Substitutions in a nanobody modelled against Immunity protein 22

The target was Immunity protein 22 of a polymorphic toxin system from Bacillales, or possibly one domain of it.

Target sequence: MAIYYFLFEAIPHEDNPERKEYSGAFVNCWVNSSDVNFALKSATSYVNDQGWEIIDVDEQNIVNRERYEEDDELEESLDCFDQAVNLGISAIFYTWPYDD

Starting nanobody, numbered sequentially rather than by an antibody scheme: QVQLVESGGGLVQAGGSLRLSCAASGFTEPIRAMHWYRQAPGKEREWVAAIMIRGGGTHYADSVKGRFTISRDNAKNTVYLQMNSLKPEDTAVYYCNVVTTASLGKFDDYWGQGTQVTVSA

All structures and binding effects described here were predicted by computation, and none was measured experimentally.

The first mutant, G105E/F107W in the nanobody's CDR3, sharply lowered computed binding, and the starting design remained the parent. The backbone of G105 had hydrogen-bonded to target N28, while F107 had rested against target L7, F26 and Y94. The mutant could not be placed reliably on the target. Both substitutions added bulk, so crowding was a plausible cause, but their effects could not be separated.

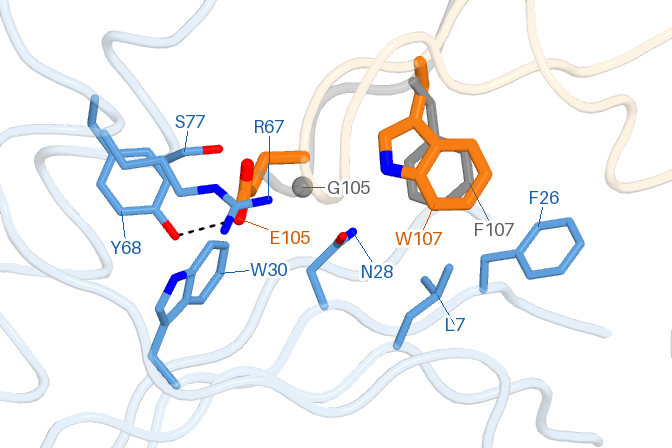
G105E/F107W near target L7, F26, N28 and W30, with old side chains in gray, new ones in orange and target residues in blue. The close-ups each come from a single predicted structure, whose polar contacts are dashed; the text goes by what most predictions agree on, which may be fewer bonds.

With S103H/F107H, also in CDR3, the modelled interface deteriorated greatly, and the pair was discarded. S103 had made no consistent contact, whereas F107 had occupied a largely hydrophobic patch that might suit the more polar histidine poorly. No dependable binding mode emerged against which to check this inference.

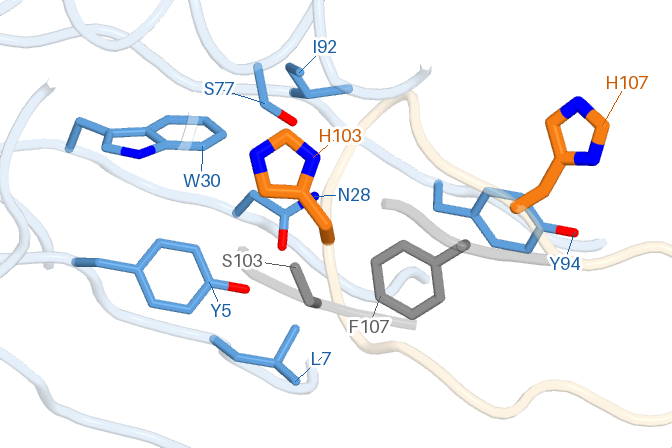
S103H/F107H laid onto the parent's pose, near target Y5, L7, N28 and Y94.

Computed binding fell steeply for R32F/L104F, which was not retained. In CDR1, R32 had formed a salt bridge with target E59 and leaned on target L7 and F26. In CDR3, L104 had nestled against target R67, Y68 and L74. Phenylalanine at position 32 could not supply the charge pairing, but the mutant's placement was too uncertain to blame either substitution.

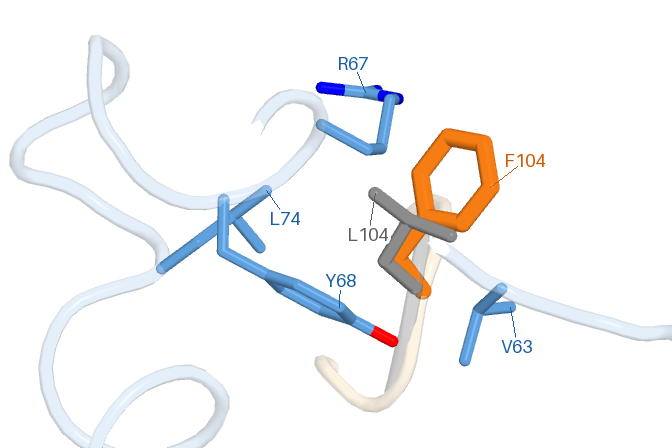
L104F beside target V63, R67, Y68 and L74.

S103D left computed binding essentially unchanged, and the parent was kept. Where serine had lacked a stable partner, aspartate brought a negative charge close to target E59. Elsewhere, nanobody framework residue Y37 came to rest on target Y98, which may have offset some repulsion.

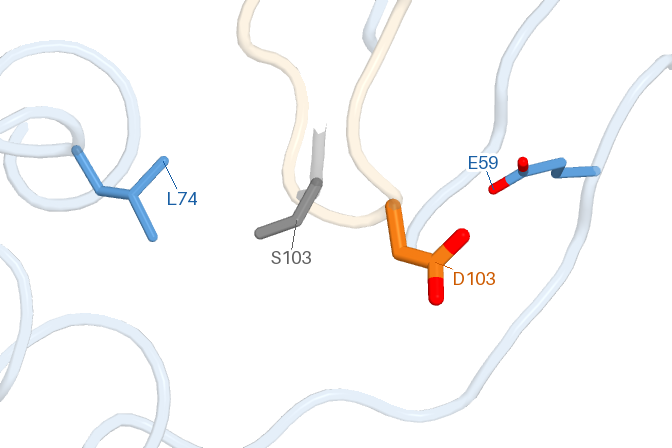
S103D with target E59 and L74.

S103G improved the modelled interface, and this mutant became the parent. Glycine only grazed target E59, and the backbone hydrogen bond from nanobody G105 to target N28 disappeared, so the contacts did not explain the gain. Glycine permits backbone angles that other residues disfavor and may have let CDR3 settle more comfortably.

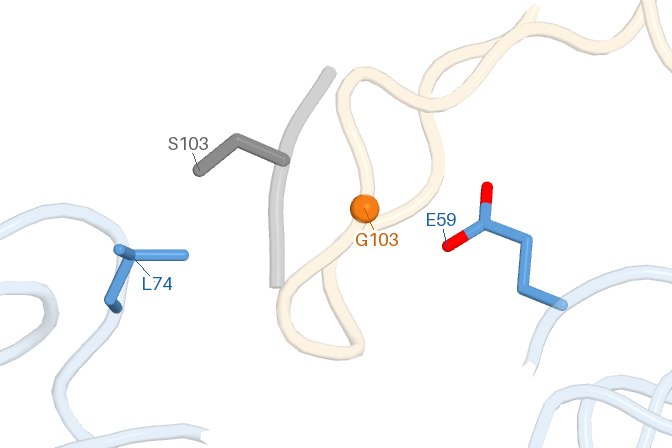
S103G with target E59 and L74.

The CDR2 substitution M52E reduced computed binding and was dropped. Methionine had lain across target E9, F26 and W96. Glutamate still reached E9 and W96 but lost F26 and set its charge beside the like charge of E9. The backbone hydrogen bond from nanobody G56 to target E9 also broke, although nanobody R54 gained one to the backbone of target D58. Repulsion and poorer hydrophobic cover were the likely costs.

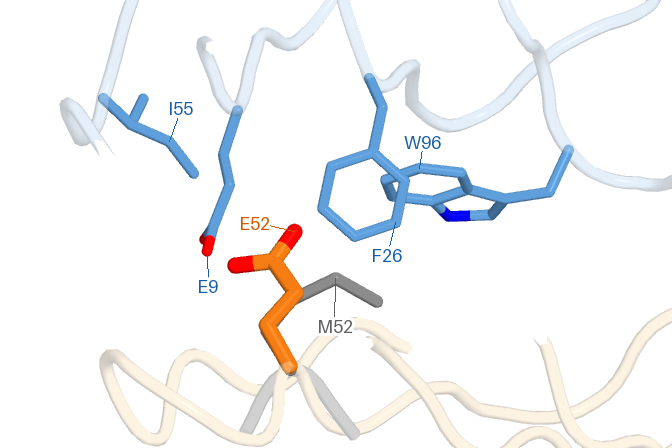
M52E among target E9, F26, I55 and W96.

R32K/L104F made little difference to computed binding and was not carried forward. Lysine kept the contact with target F26 and the salt bridge to target E59, adding another to target D58. F104 reproduced leucine's packing against target R67, Y68 and L74 and its backbone hydrogen bond to target S77. Since L104F was tolerated here, the earlier decline of R32F/L104F more probably arose from removing the positive charge, although the parents differed at position 103.

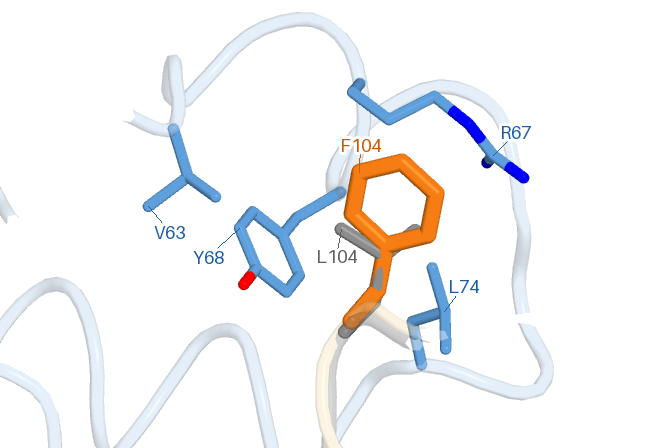
L104F, from the R32K/L104F mutant, against target R67, Y68 and L74.

Computed binding held steady with R54H in CDR2, so arginine stayed. R54 had packed against target D58, and histidine preserved this contact while hydrogen-bonding to target D56 and D58. This acidic edge appeared to accept either polar side chain, with no net benefit from the added bonds.

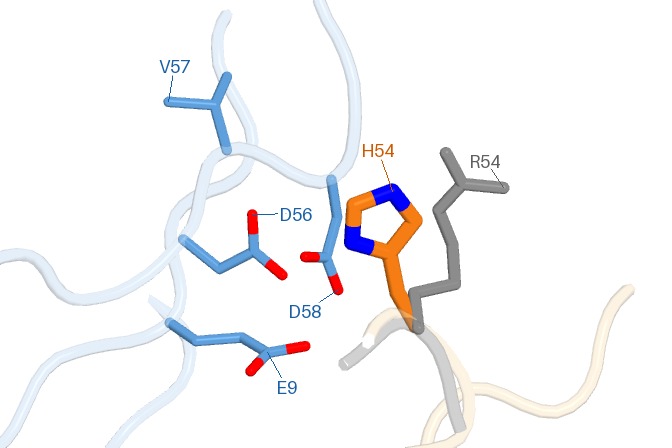
R54H beside target D56, V57 and D58.

The CDR3 mutant K106P was likewise predicted to bind about as well as the parent and was set aside. Lysine had packed against target E73 and L74, which proline merely brushed. Nanobody L104 exchanged target L74 for packing and a backbone hydrogen bond with target Y5, and nanobody G105 regained its bond to target N28. This rearrangement may have compensated for the lost lysine contacts.

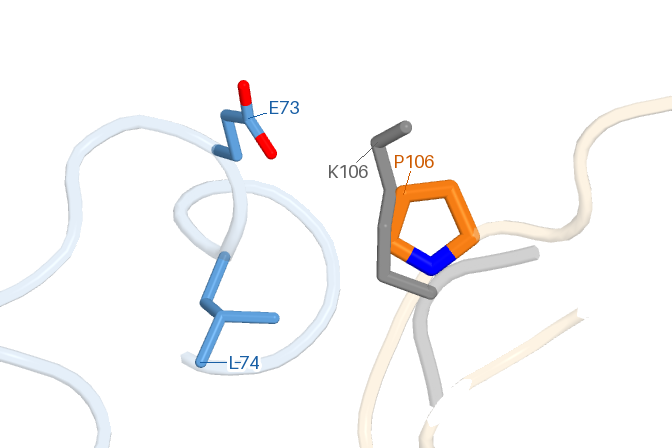
K106P next to target E73 and L74.

A33S/F107L raised computed binding, and both substitutions entered the parent. In CDR1, S33 lay against target F26 as alanine had. L107 retained target F26 and Y94 but no longer reached target L7. Nanobody V99 picked up a contact with target F26, while nanobody A50 lost one with target W96. The smaller leucine may have eased the fit while keeping the patch hydrophobic, but neither substitution was tested alone.

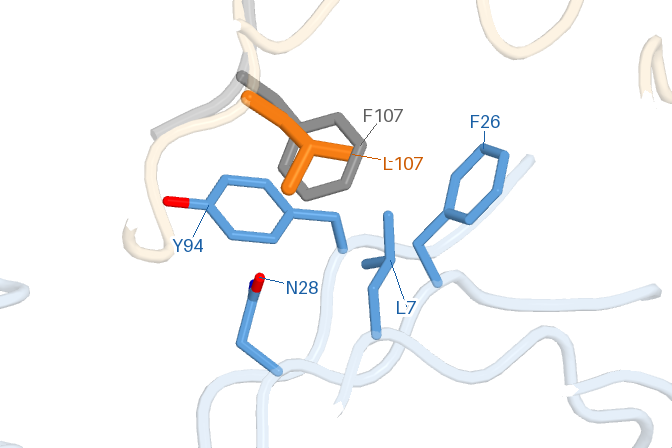
F107L among target L7, F26, N28 and Y94.

G103H/L107Y in CDR3 caused a large drop in computed binding and was rejected. H103 made only glancing contacts with target Y5, E59, R67 and L74. Y107 kept target Y94 but, like nanobody V99, lost target F26. The mutant both gave up glycine's flexibility and put a bulkier, partly polar ring into the hydrophobic patch, and either could have contributed.

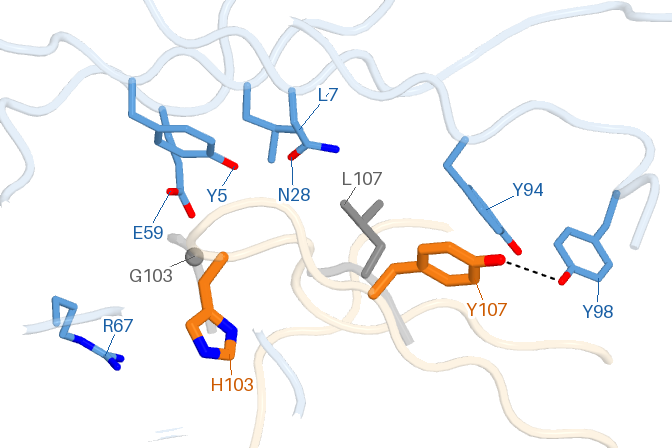
G103H/L107Y with target Y5, L7, E59, R67 and Y94.

The modelled interface improved with G57H/H59Y in CDR2, giving a new parent. G57 had had no lasting contact, and H59 had only skimmed target I11 and I55. Both new side chains hydrogen-bonded to target E9, with H57 also packing against target E9 and I55, and Y59 against target I11, S23 and W96. Salt bridges also formed from nanobody R32 to target D58 and from nanobody R54 to target D56. Rings bearing hydrogen-bond donors seemed well matched to a carboxylate flanked by hydrophobic residues, though the credit could not be divided between them.

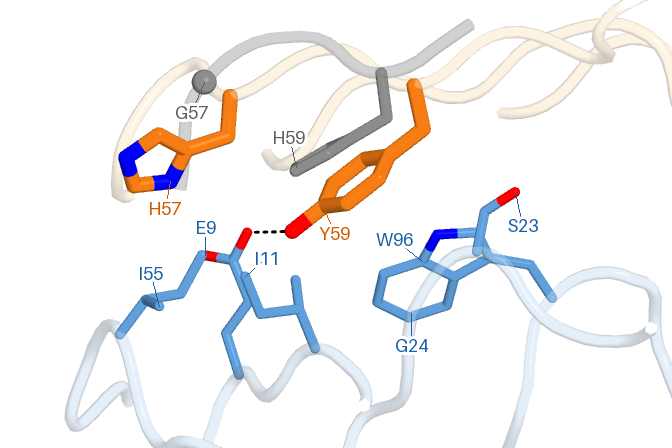
G57H/H59Y around target E9, I11, S23, I55 and W96.

For R32W/Y59F, computed binding went down markedly, and the parent stood. W32 packed against target L7, F26, D58 and E59 but could not form arginine's salt bridges. F59 kept tyrosine's packing and added target I55, yet lacked the hydroxyl that had bonded to target E9. Nanobody H57 also lost its bond to that glutamate, and nanobody R54 its salt bridge to target D56. Hydrophobic contact apparently could not replace these polar interactions.

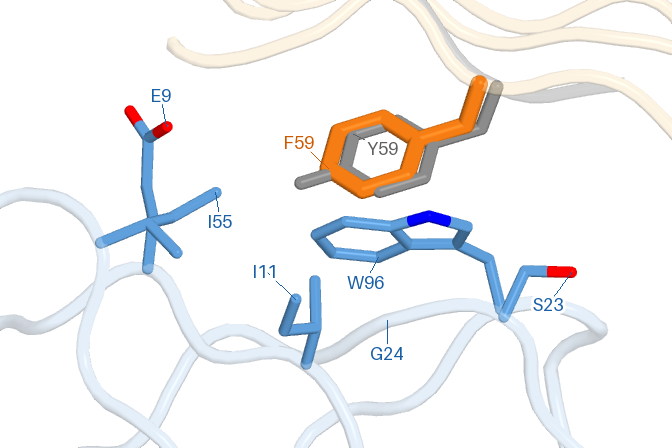
Y59F with target E9, I11, S23, I55 and W96.

V99F in CDR3 had no appreciable effect on computed binding and was not adopted. Valine had touched target Y94, whereas the larger phenylalanine found no consistent partner. The valine contact therefore seemed to contribute little.

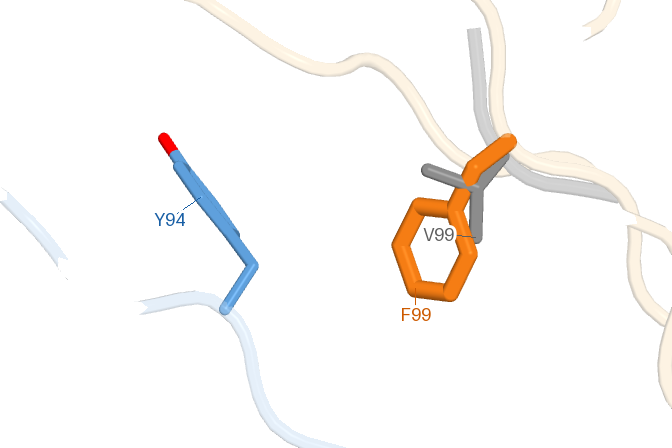
V99F near target Y94.

The CDR2 pair A50L/Y59K made the modelled interface much worse and was abandoned. A50 had scarcely reached target W96, while leucine packed against both it and target F26. K59 formed a salt bridge with target E9 and touched the same aromatic residues, but lost tyrosine's contacts with target I11 and S23. The nanobody bound in a different pose, so these new contacts may have reflected displacement, from added bulk at position 50 or loss of the ring at 59.

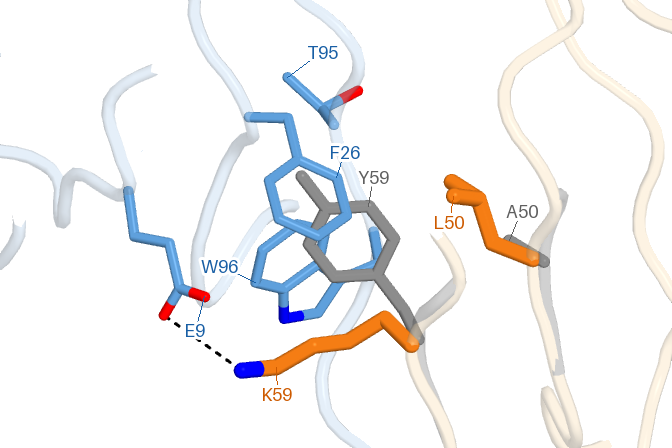
A50L/Y59K near target E9, F26, T95 and W96, with the parent laid onto the new pose.

Y59M/G103M lowered computed binding, and the parent was again retained. M59 lay against target G24 and W96 but gave up target I11, S23 and the hydrogen bond to E9, from which nanobody H57 also withdrew. M103 reached target L74, where glycine had made only faint contacts elsewhere, and nanobody D109 gained a hydrogen bond to target Y94. The loss of partners for target E9 offered one explanation and a stiffer CDR3 another.

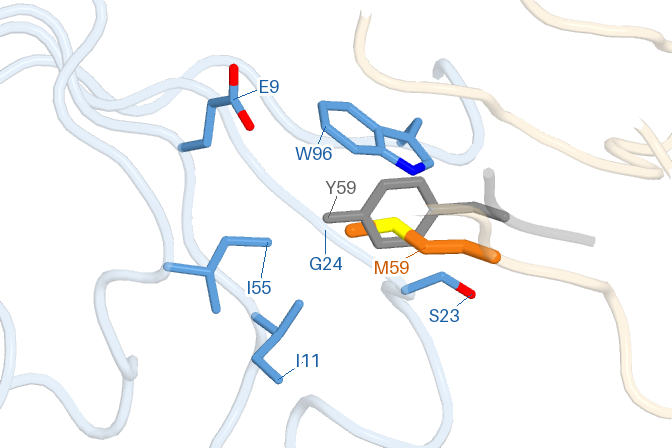
Y59M with target E9, I11, S23, G24 and W96.

S33T in CDR1 sent computed binding far down and was discarded. Serine, like alanine before it, had sat against target F26, but the threonine mutant yielded no trustworthy pose. Because only a methyl group had been added, the result suggested that this position had little room for a branched side chain.

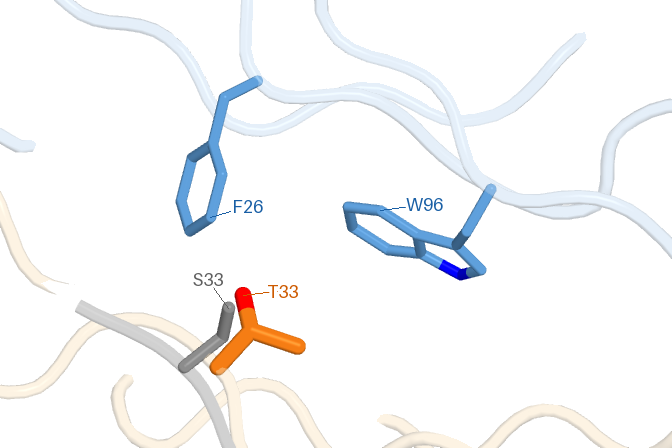
S33T beside target F26 and W96.

With G55R in CDR2, computed binding went up, and the substitution was kept. Glycine had hardly contacted target D56, whereas arginine lay against it and formed a salt bridge. The added charge pairing probably outweighed the loss of hydrogen bonds from nanobody R54 to the backbone of target V57 and from the backbone of nanobody L104 to target S77.

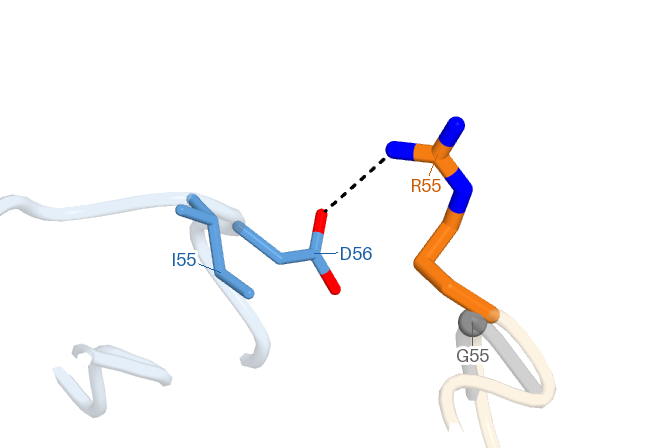
G55R next to target I55 and D56.

The best design overall carried A33S/G55R/G57H/H59Y/S103G/F107L. Its interface was modelled with confidence, and its predicted binding was far better than that of the starting nanobody.

Final sequence: QVQLVESGGGLVQAGGSLRLSCAASGFTEPIRSMHWYRQAPGKEREWVAAIMIRRGHTYYADSVKGRFTISRDNAKNTVYLQMNSLKPEDTAVYYCNVVTTAGLGKLDDYWGQGTQVTVSA

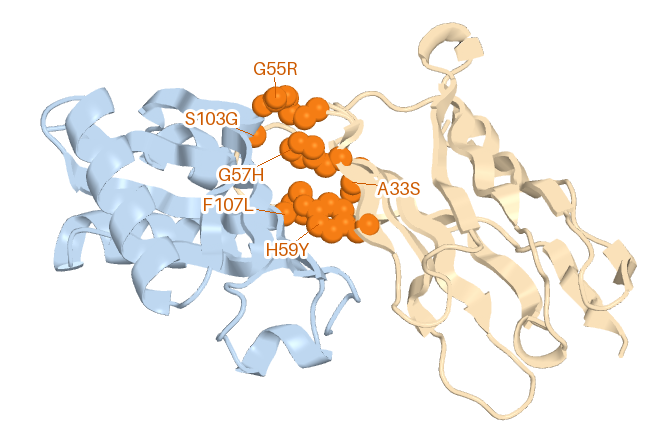
The final complex, with the target in pale blue, the nanobody in pale orange and the side chains that differ from the start as orange spheres.

Overall, the predictions favored hydrophobic cover of target F26, Y94 and W96, bordered by partners for the target's acidic residues. In the nanobody, M52 and L107 supplied much of this cover, with H35 and W47 also resting on target W96. Leucine or phenylalanine at 104 suited target R67, Y68 and L74. The acidic stretch of target D56, D58 and E59 was best met by arginine or lysine at nanobody position 32 and arginine at 55, while target E9 favored the hydrogen-bonding rings of nanobody H57 and Y59. Small residues were preferred at nanobody positions 33 and 103, with alanine or serine at the former and glycine at the latter. Positions 54, 99 and 106 tolerated the replacements tried.

The predictions argued against an acid at nanobody position 52 and a branched side chain at 33. On the weaker evidence of paired substitutions, they also disfavored an aromatic residue at 32, loss of tyrosine at 59, and tryptophan, histidine or tyrosine at 107.